Engineer: The target is a MYND-type domain-containing protein from Agaricomycetes.

Target sequence: MPSSTRTACRICSLPTTHWCSLCQNAWYCSEEHYRQDWPHHREQCQGSPQSSPRLTATPSPTEAEHISTAGVLFVSDEERPRFISVKCRPPAQPLLQAYFDSPPESVVLTQGLNGEPLRFPLHIFFSPIALAKGSPINRPIYHITSGAAPKAWCGNVVALKFSGARRQAYTEAGANDLPALSAYFLSYR

Starting minibinder: QSFFFSEEEGEFMRGMSDEQLYTYLFFRLAGQLFKLTGDPEKVEKIIKNLAEYVREDLDRQAQ

Predicted structure:
Amino acid sequence: MPSSTRTACRICSLPTTHWCSLCQNAWYCSEEHYRQDWPHHREQCQGSPQSSPRLTATPSPTEAEHISTAGVLFVSDEERPRFISVKCRPPAQPLLQAYFDSPPESVVLTQGLNGEPLRFPLHIFFSPIALAKGSPINRPIYHITSGAAPKAWCGNVVALKFSGARRQAYTEAGANDLPALSAYFLSYR
Amino acid sequence: QSFFFSEEEGEFMRGMSDEQLYTYLFFRLAGQLFKLTGDPEKVEKIIKNLAEYVREDLDRQAQ
């Protein structure tokens, strides 16, 4: 939540997100308190006198820099998969550094359990070096496949649902995606 | 939207008991899962786990 843009009104000390448009260094909860303080403030206001002074909202932090989407996380030493929020930088750049020691690789799953085309492809992110380093078997993948996967999956795995070619973005993944993921892990040779 | 669940299917499944949900998923998935695993006990376990996750997700979506 953006909380760093609030500061106290100079008249009443109430928190506010509005400030003097000229200097951007004095906060007021209302135009009444802005006008009330103006005879004092104008002596300290460093703004240009060519602009009309007015009370304006402070700029929000840049909130559109990242979006959040739901994903499926298979932490290798946990018992079950988790549904998590993943921050993504547009276009289609998920921020996965919390889950991987090095940049992960990805595969794209386009078919479901019965071979049907998926409306939204699943992007499966994994460490290409985890098996070679002797990492333990991924327990959540073992769990959802009941140990029937023909090849071992090691290290953390993240699955995201890709929402569309034009926006290059992700949408929410959930339990409805587990059958397709299980089929993939079961069929991976 | 998802592999199995249109919005109408989600409403239908939300009304099922846990046993009914397991049976429904077994009917839909067991054949293909058996082709992939070769082991009916593993198929049952996979579907039991899926039913638990689907129930949890359906309950979350109803909030």

Analyst: All structures and outcomes here are computed predictions, with no binding measurements behind them.

Engineer: What happens when the binder changes phenylalanine 3 to arginine, phenylalanine 4 to leucine and lysine 42 to methionine?

Analyst: Predicted binding is far weaker. Originally, Phe4 in the binder's opening loop rests on target Pro179, and Lys42 in helix 3 meets target Ser146 and Ala148. The variant cannot be placed reliably, and no single change can be blamed.

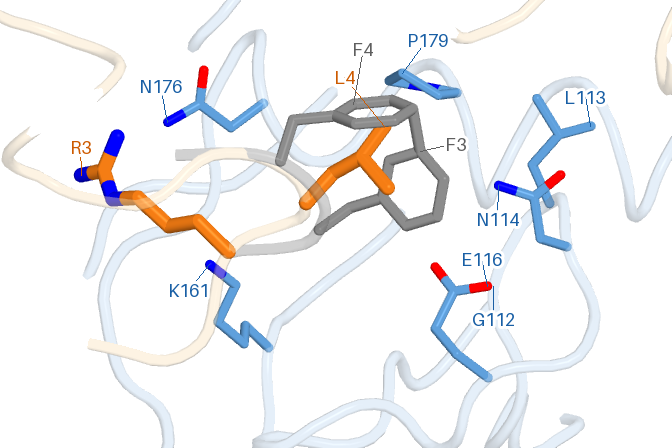
Phenylalanine 3 to arginine and phenylalanine 4 to leucine, overlaid on the earlier pose near target Asn176 and Pro179, with old side chains gray, new ones orange and target residues blue. These views use one predicted model apiece and draw its polar contacts as dashes; the discussion ignores those that don't recur across predictions.

Engineer: What about leucine 33 to aspartate?

Analyst: It is predicted to diminish binding greatly. Leu33, in helix 2, lies against target Leu113, while the aspartate variant has no dependable pose. A charge is probably costly on this nonpolar surface.

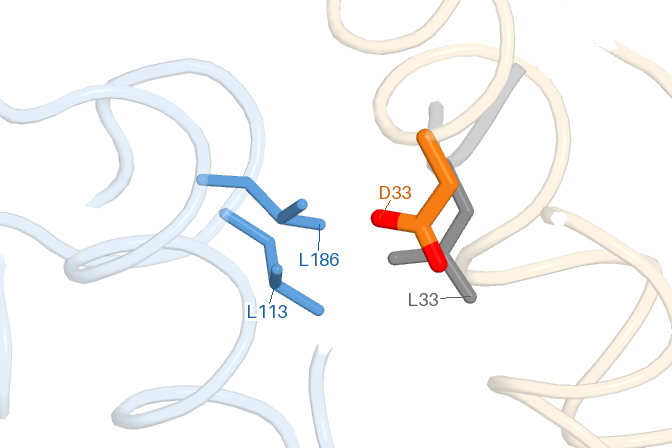
Leucine 33 to aspartate, beside target Leu113 and Leu186.

Engineer: And phenylalanine 3 to tyrosine with aspartate 57 to glutamate?

Analyst: The pair is predicted to bind much worse. Phe3 only grazes target Asn176, but Asp57 in helix 3 hydrogen-bonds to the backbone of target Ala175. A longer side chain might disrupt that bond, though the new pose is too uncertain to tell.

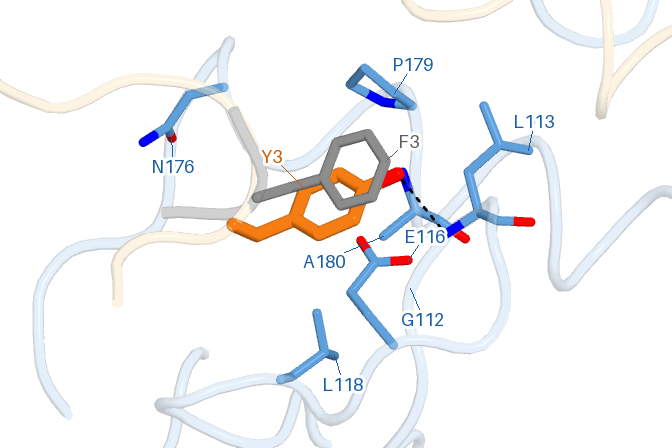
Phenylalanine 3 to tyrosine, near target Leu113, Asn176 and Pro179.

Engineer: How do threonine 23 to aspartate and aspartate 57 to tyrosine fare?

Analyst: Predicted binding is reduced. Thr23, in helix 2, has no stable target contact, and replacing Asp57 removes the carboxylate beside target Ala175. Without a trustworthy pose, the contacts cannot say which change matters.

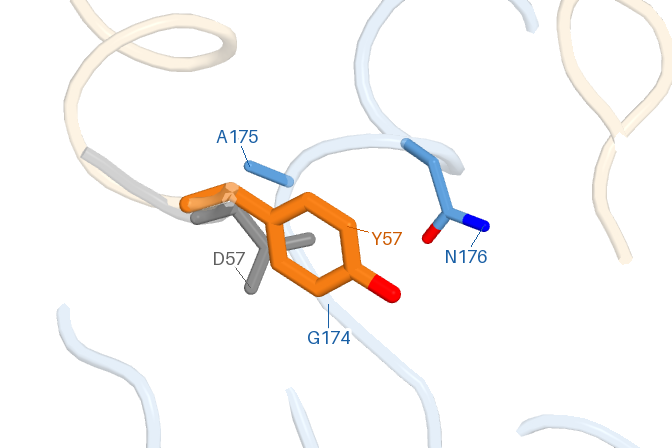
Aspartate 57 to tyrosine, near target Gly174, Ala175 and Asn176.

Engineer: What comes of leucine 33 to phenylalanine with valine 54 to isoleucine?

Analyst: Predicted binding is improved, and this becomes the current lead. Phe33 keeps the contact with target Leu113 and also reaches target Pro179, Ser182, Ala183 and Leu186. In helix 3, Ile54 settles against target Ala175, which valine only brushes. Both larger side chains plausibly fill nonpolar space, though this step does not separate their contributions.

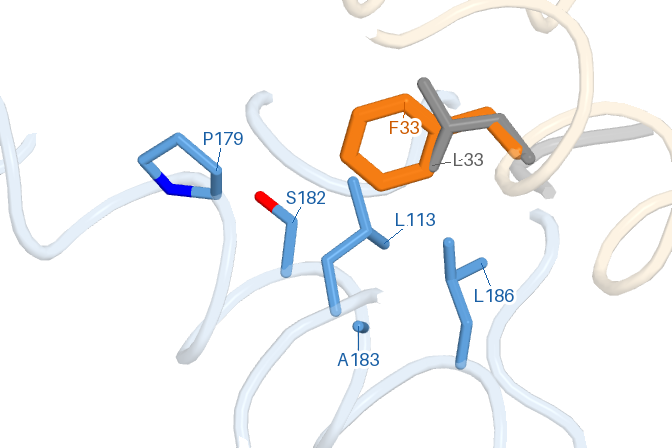
Leucine 33 to phenylalanine, among target Leu113, Pro179, Ser182, Ala183 and Leu186.

Engineer: On that lead, what does phenylalanine 5 to arginine do?

Analyst: Predicted binding is essentially unchanged, so the lead stays. This loop position loses its contact with target Asn176, but the binder's neighboring Phe4 takes it up, which may compensate.

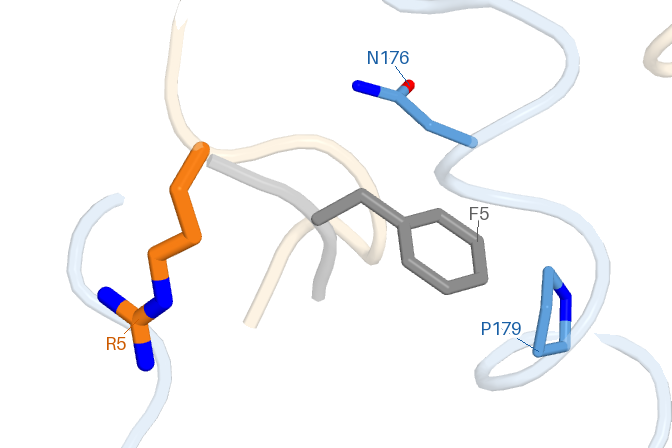
Phenylalanine 5 to arginine, near target Asn176 and Pro179.

Engineer: And serine 2 to glutamine with asparagine 49 to serine?

Analyst: The design is predicted to bind about as well, and neither change is kept. Gln2 gains loop contacts with target Arg119 and Phe120, while the shorter Ser49 in helix 3 gives up hydrogen bonding to target His143. The effects may cancel, or both may be small.

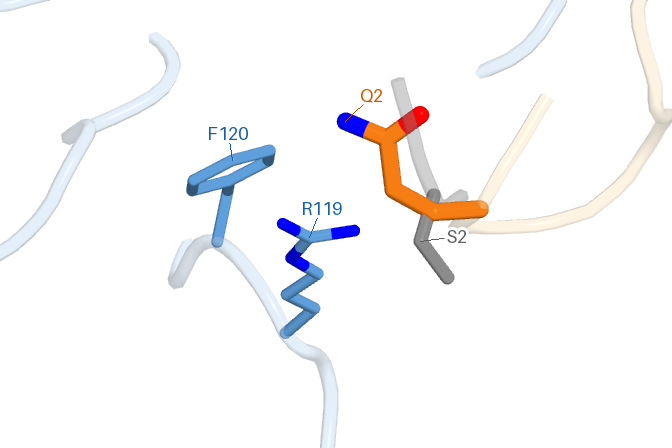
Serine 2 to glutamine, beside target Arg119 and Phe120.

Engineer: What about lysine 42 to tyrosine?

Analyst: It is disfavored by the calculation. Tyr42 touches target Ala148 as well as Ser146, lysine's partner, but the binder's Ile46 loses contact with that serine. The bulky ring may disturb the packing a helical turn away.

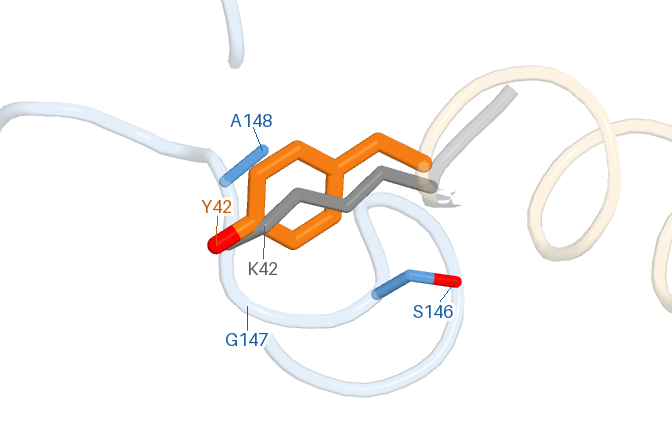
Lysine 42 to tyrosine, beside target Ser146, Gly147 and Ala148.

Engineer: How does glutamine 1 to aspartate fare?

Analyst: Predicted binding is about the same, and Gln1 stays. Either residue only skims target Arg119, Phe120 and Lys161. Despite the positive charges nearby, aspartate forms no salt bridge, perhaps because the chain end is mobile.

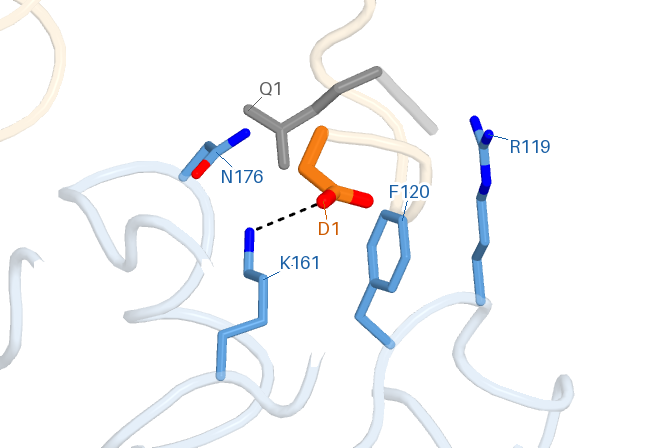
Glutamine 1 to aspartate near target Arg119, Phe120 and Lys161, with the old binder overlaid on the new pose.

Engineer: And glutamine 1 to lysine with arginine 60 to serine?

Analyst: Again predicted binding holds level, and the lead stands. Light touches disappear at both ends of the binder, including that of Arg60 in helix 3 on target Phe83. The binder's Asp57 also loses its hydrogen bond to target Ala175, suggesting that bond is dispensable here.

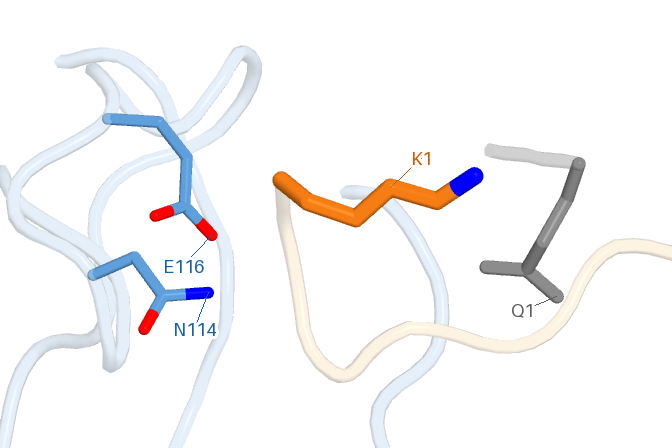
Glutamine 1 to lysine near target Asn114 and Glu116, with the old binder overlaid on the new pose.

Engineer: What follows from phenylalanine 5 to histidine and phenylalanine 33 to isoleucine?

Analyst: Predicted binding is weaker. Ile33 retains only target Leu113 from the patch the ring covers, and His5 lets go of target Asn176. Since arginine at position 5 loses that same contact harmlessly, position 33 is the likelier cause.

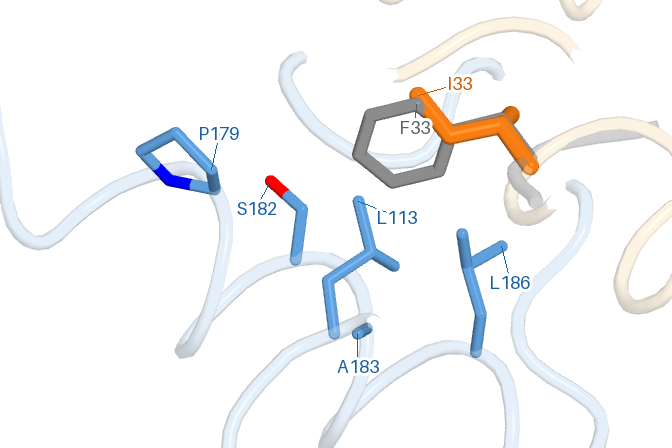
Phenylalanine 33 to isoleucine, among target Leu113, Pro179, Ala183 and Leu186.

Engineer: What about phenylalanine 3 to methionine, phenylalanine 5 to leucine and glycine 10 to leucine?

Analyst: This step is predicted to boost binding, and all three join the current lead. Where Phe3 hardly engages, Met3 lies across target Pro179, Ala180 and Ala183. Leu5 adds contact with target Pro179 and hydrogen-bonds through its backbone to target Asn176. Leu10 in helix 1 also reaches that asparagine, unlike glycine. Slimmer side chains may let the loop sit closer, but no change is tested alone.

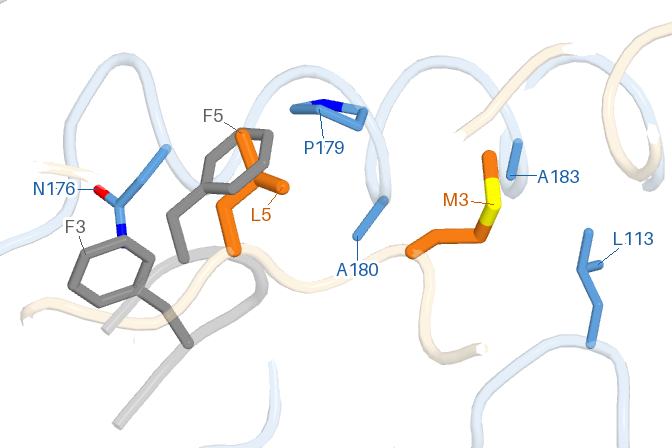
Phenylalanine 3 to methionine and phenylalanine 5 to leucine near target Asn176, Pro179 and Ala180, with the old binder overlaid on the new pose.

Engineer: How about glutamine 32 to isoleucine, threonine 37 to proline and aspartate 57 to asparagine?

Analyst: Predicted binding is sharply reduced. Ile32, like glutamine, makes little contact, and Asn57 reaches target Phe83 but loses the hydrogen bond to target Ala175. Pro37 loosens threonine's contact with target Leu186. Proline lacks a backbone amide hydrogen and may distort helix 2, although its effect is not isolated.

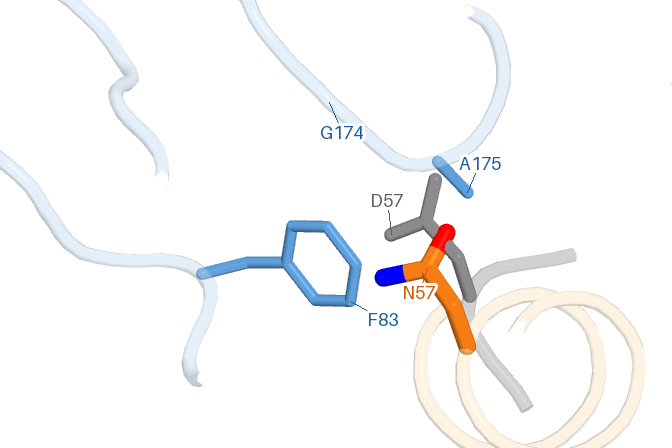
Aspartate 57 to asparagine, beside target Phe83, Gly174 and Ala175.

Engineer: What does aspartate 57 to tyrosine do by itself?

Analyst: It is predicted to bind better and enters the current lead. The ring trades the hydrogen bond to target Ala175 for broader packing over target Phe83, Gly174 and Ala175, a surface that seems to suit an aromatic group. The earlier loss with this change may reflect its pairing with Asp23, or the different surrounding sequence.

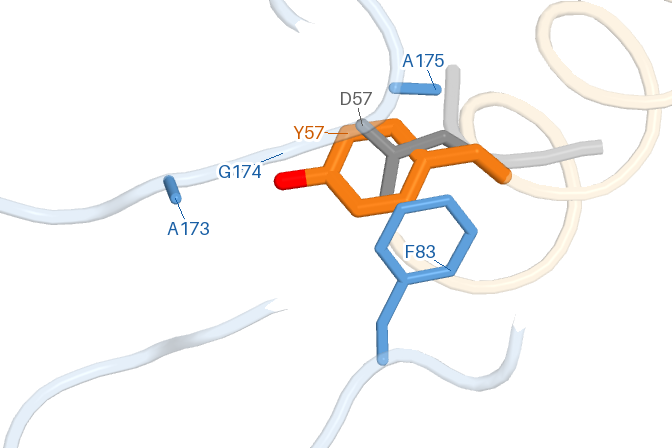
Aspartate 57 to tyrosine, beside target Phe83, Gly174 and Ala175.

Engineer: And phenylalanine 4 to isoleucine, leucine 5 to phenylalanine and isoleucine 54 to leucine?

Analyst: They are strongly disfavored by the calculation. Ile4 gains target Leu113 and Pro179, and Leu54 still meets target Ala175, but Phe5 lacks leucine's backbone hydrogen bonding to target Asn176. The binder's Met3 also slips off target Ala183, and its Tyr57 off target Phe83. A shifted loop is one plausible explanation.

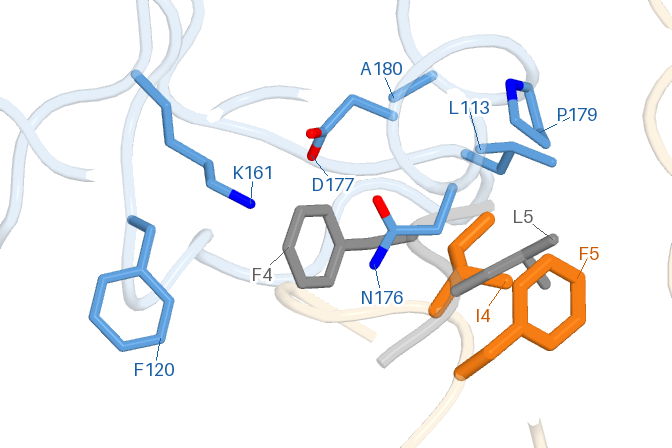
Phenylalanine 4 to isoleucine and leucine 5 to phenylalanine, near target Leu113, Asn176 and Pro179.

Engineer: What about glutamine 32 to histidine with isoleucine 54 to serine?

Analyst: Predicted binding is weaker. His32 leaves target Leu113, and the small, polar Ser54 scarcely reaches target Ala175. The lost packing seems to outweigh a new hydrogen bond between the binder's Glu7 and target Asn176.

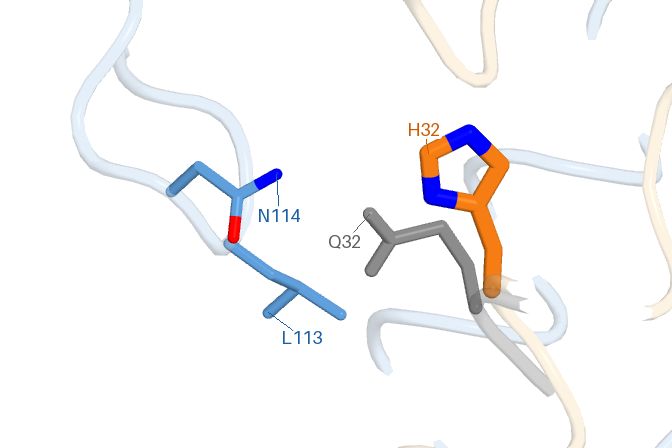
Glutamine 32 to histidine, near target Leu113 and Asn114.

Engineer: Which design comes out best overall?

Analyst: The lead carrying Met3, Leu5, Leu10, Phe33, Ile54 and Tyr57. Its interface is confidently modelled, and its predicted binding is far stronger than the starting design's.

Final sequence: QSMFLSEEELEFMRGMSDEQLYTYLFFRLAGQFFKLTGDPEKVEKIIKNLAEYIREYLDRQAQ

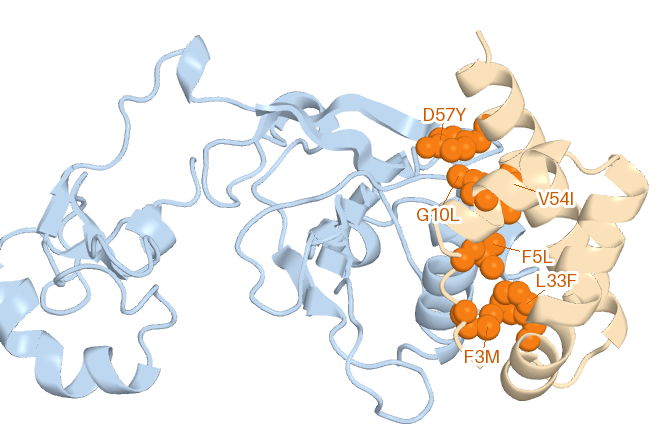
The whole final complex, with the target pale blue, the binder pale orange and side chains that differ from the start as orange spheres.

Engineer: So what does this target want from a binder?

Analyst: The predictions favor nonpolar packing along the target's helical stretch from Ala175 to Leu186. That means an aromatic ring at binder position 33 against target Ser182, Ala183 and Leu186, isoleucine at 54 on target Ala175, and tyrosine at 57 reaching target Phe83. They also favor Met3, Leu5 and Leu10 as a group, with the loop backbone hydrogen-bonding to target Asn176 and Ala180.

The binder's Leu36, Ile46, Leu50 and Tyr53 add packing, and its Glu56 forms a salt bridge with target Arg80, though none of these is varied. Position 1 appears tolerant. The predictions argue against aspartate at 33 and tyrosine at 42. Less certainly, since they come with other changes, they also discourage isoleucine at 33, proline at 37, serine at 54 and a return to phenylalanine at 5.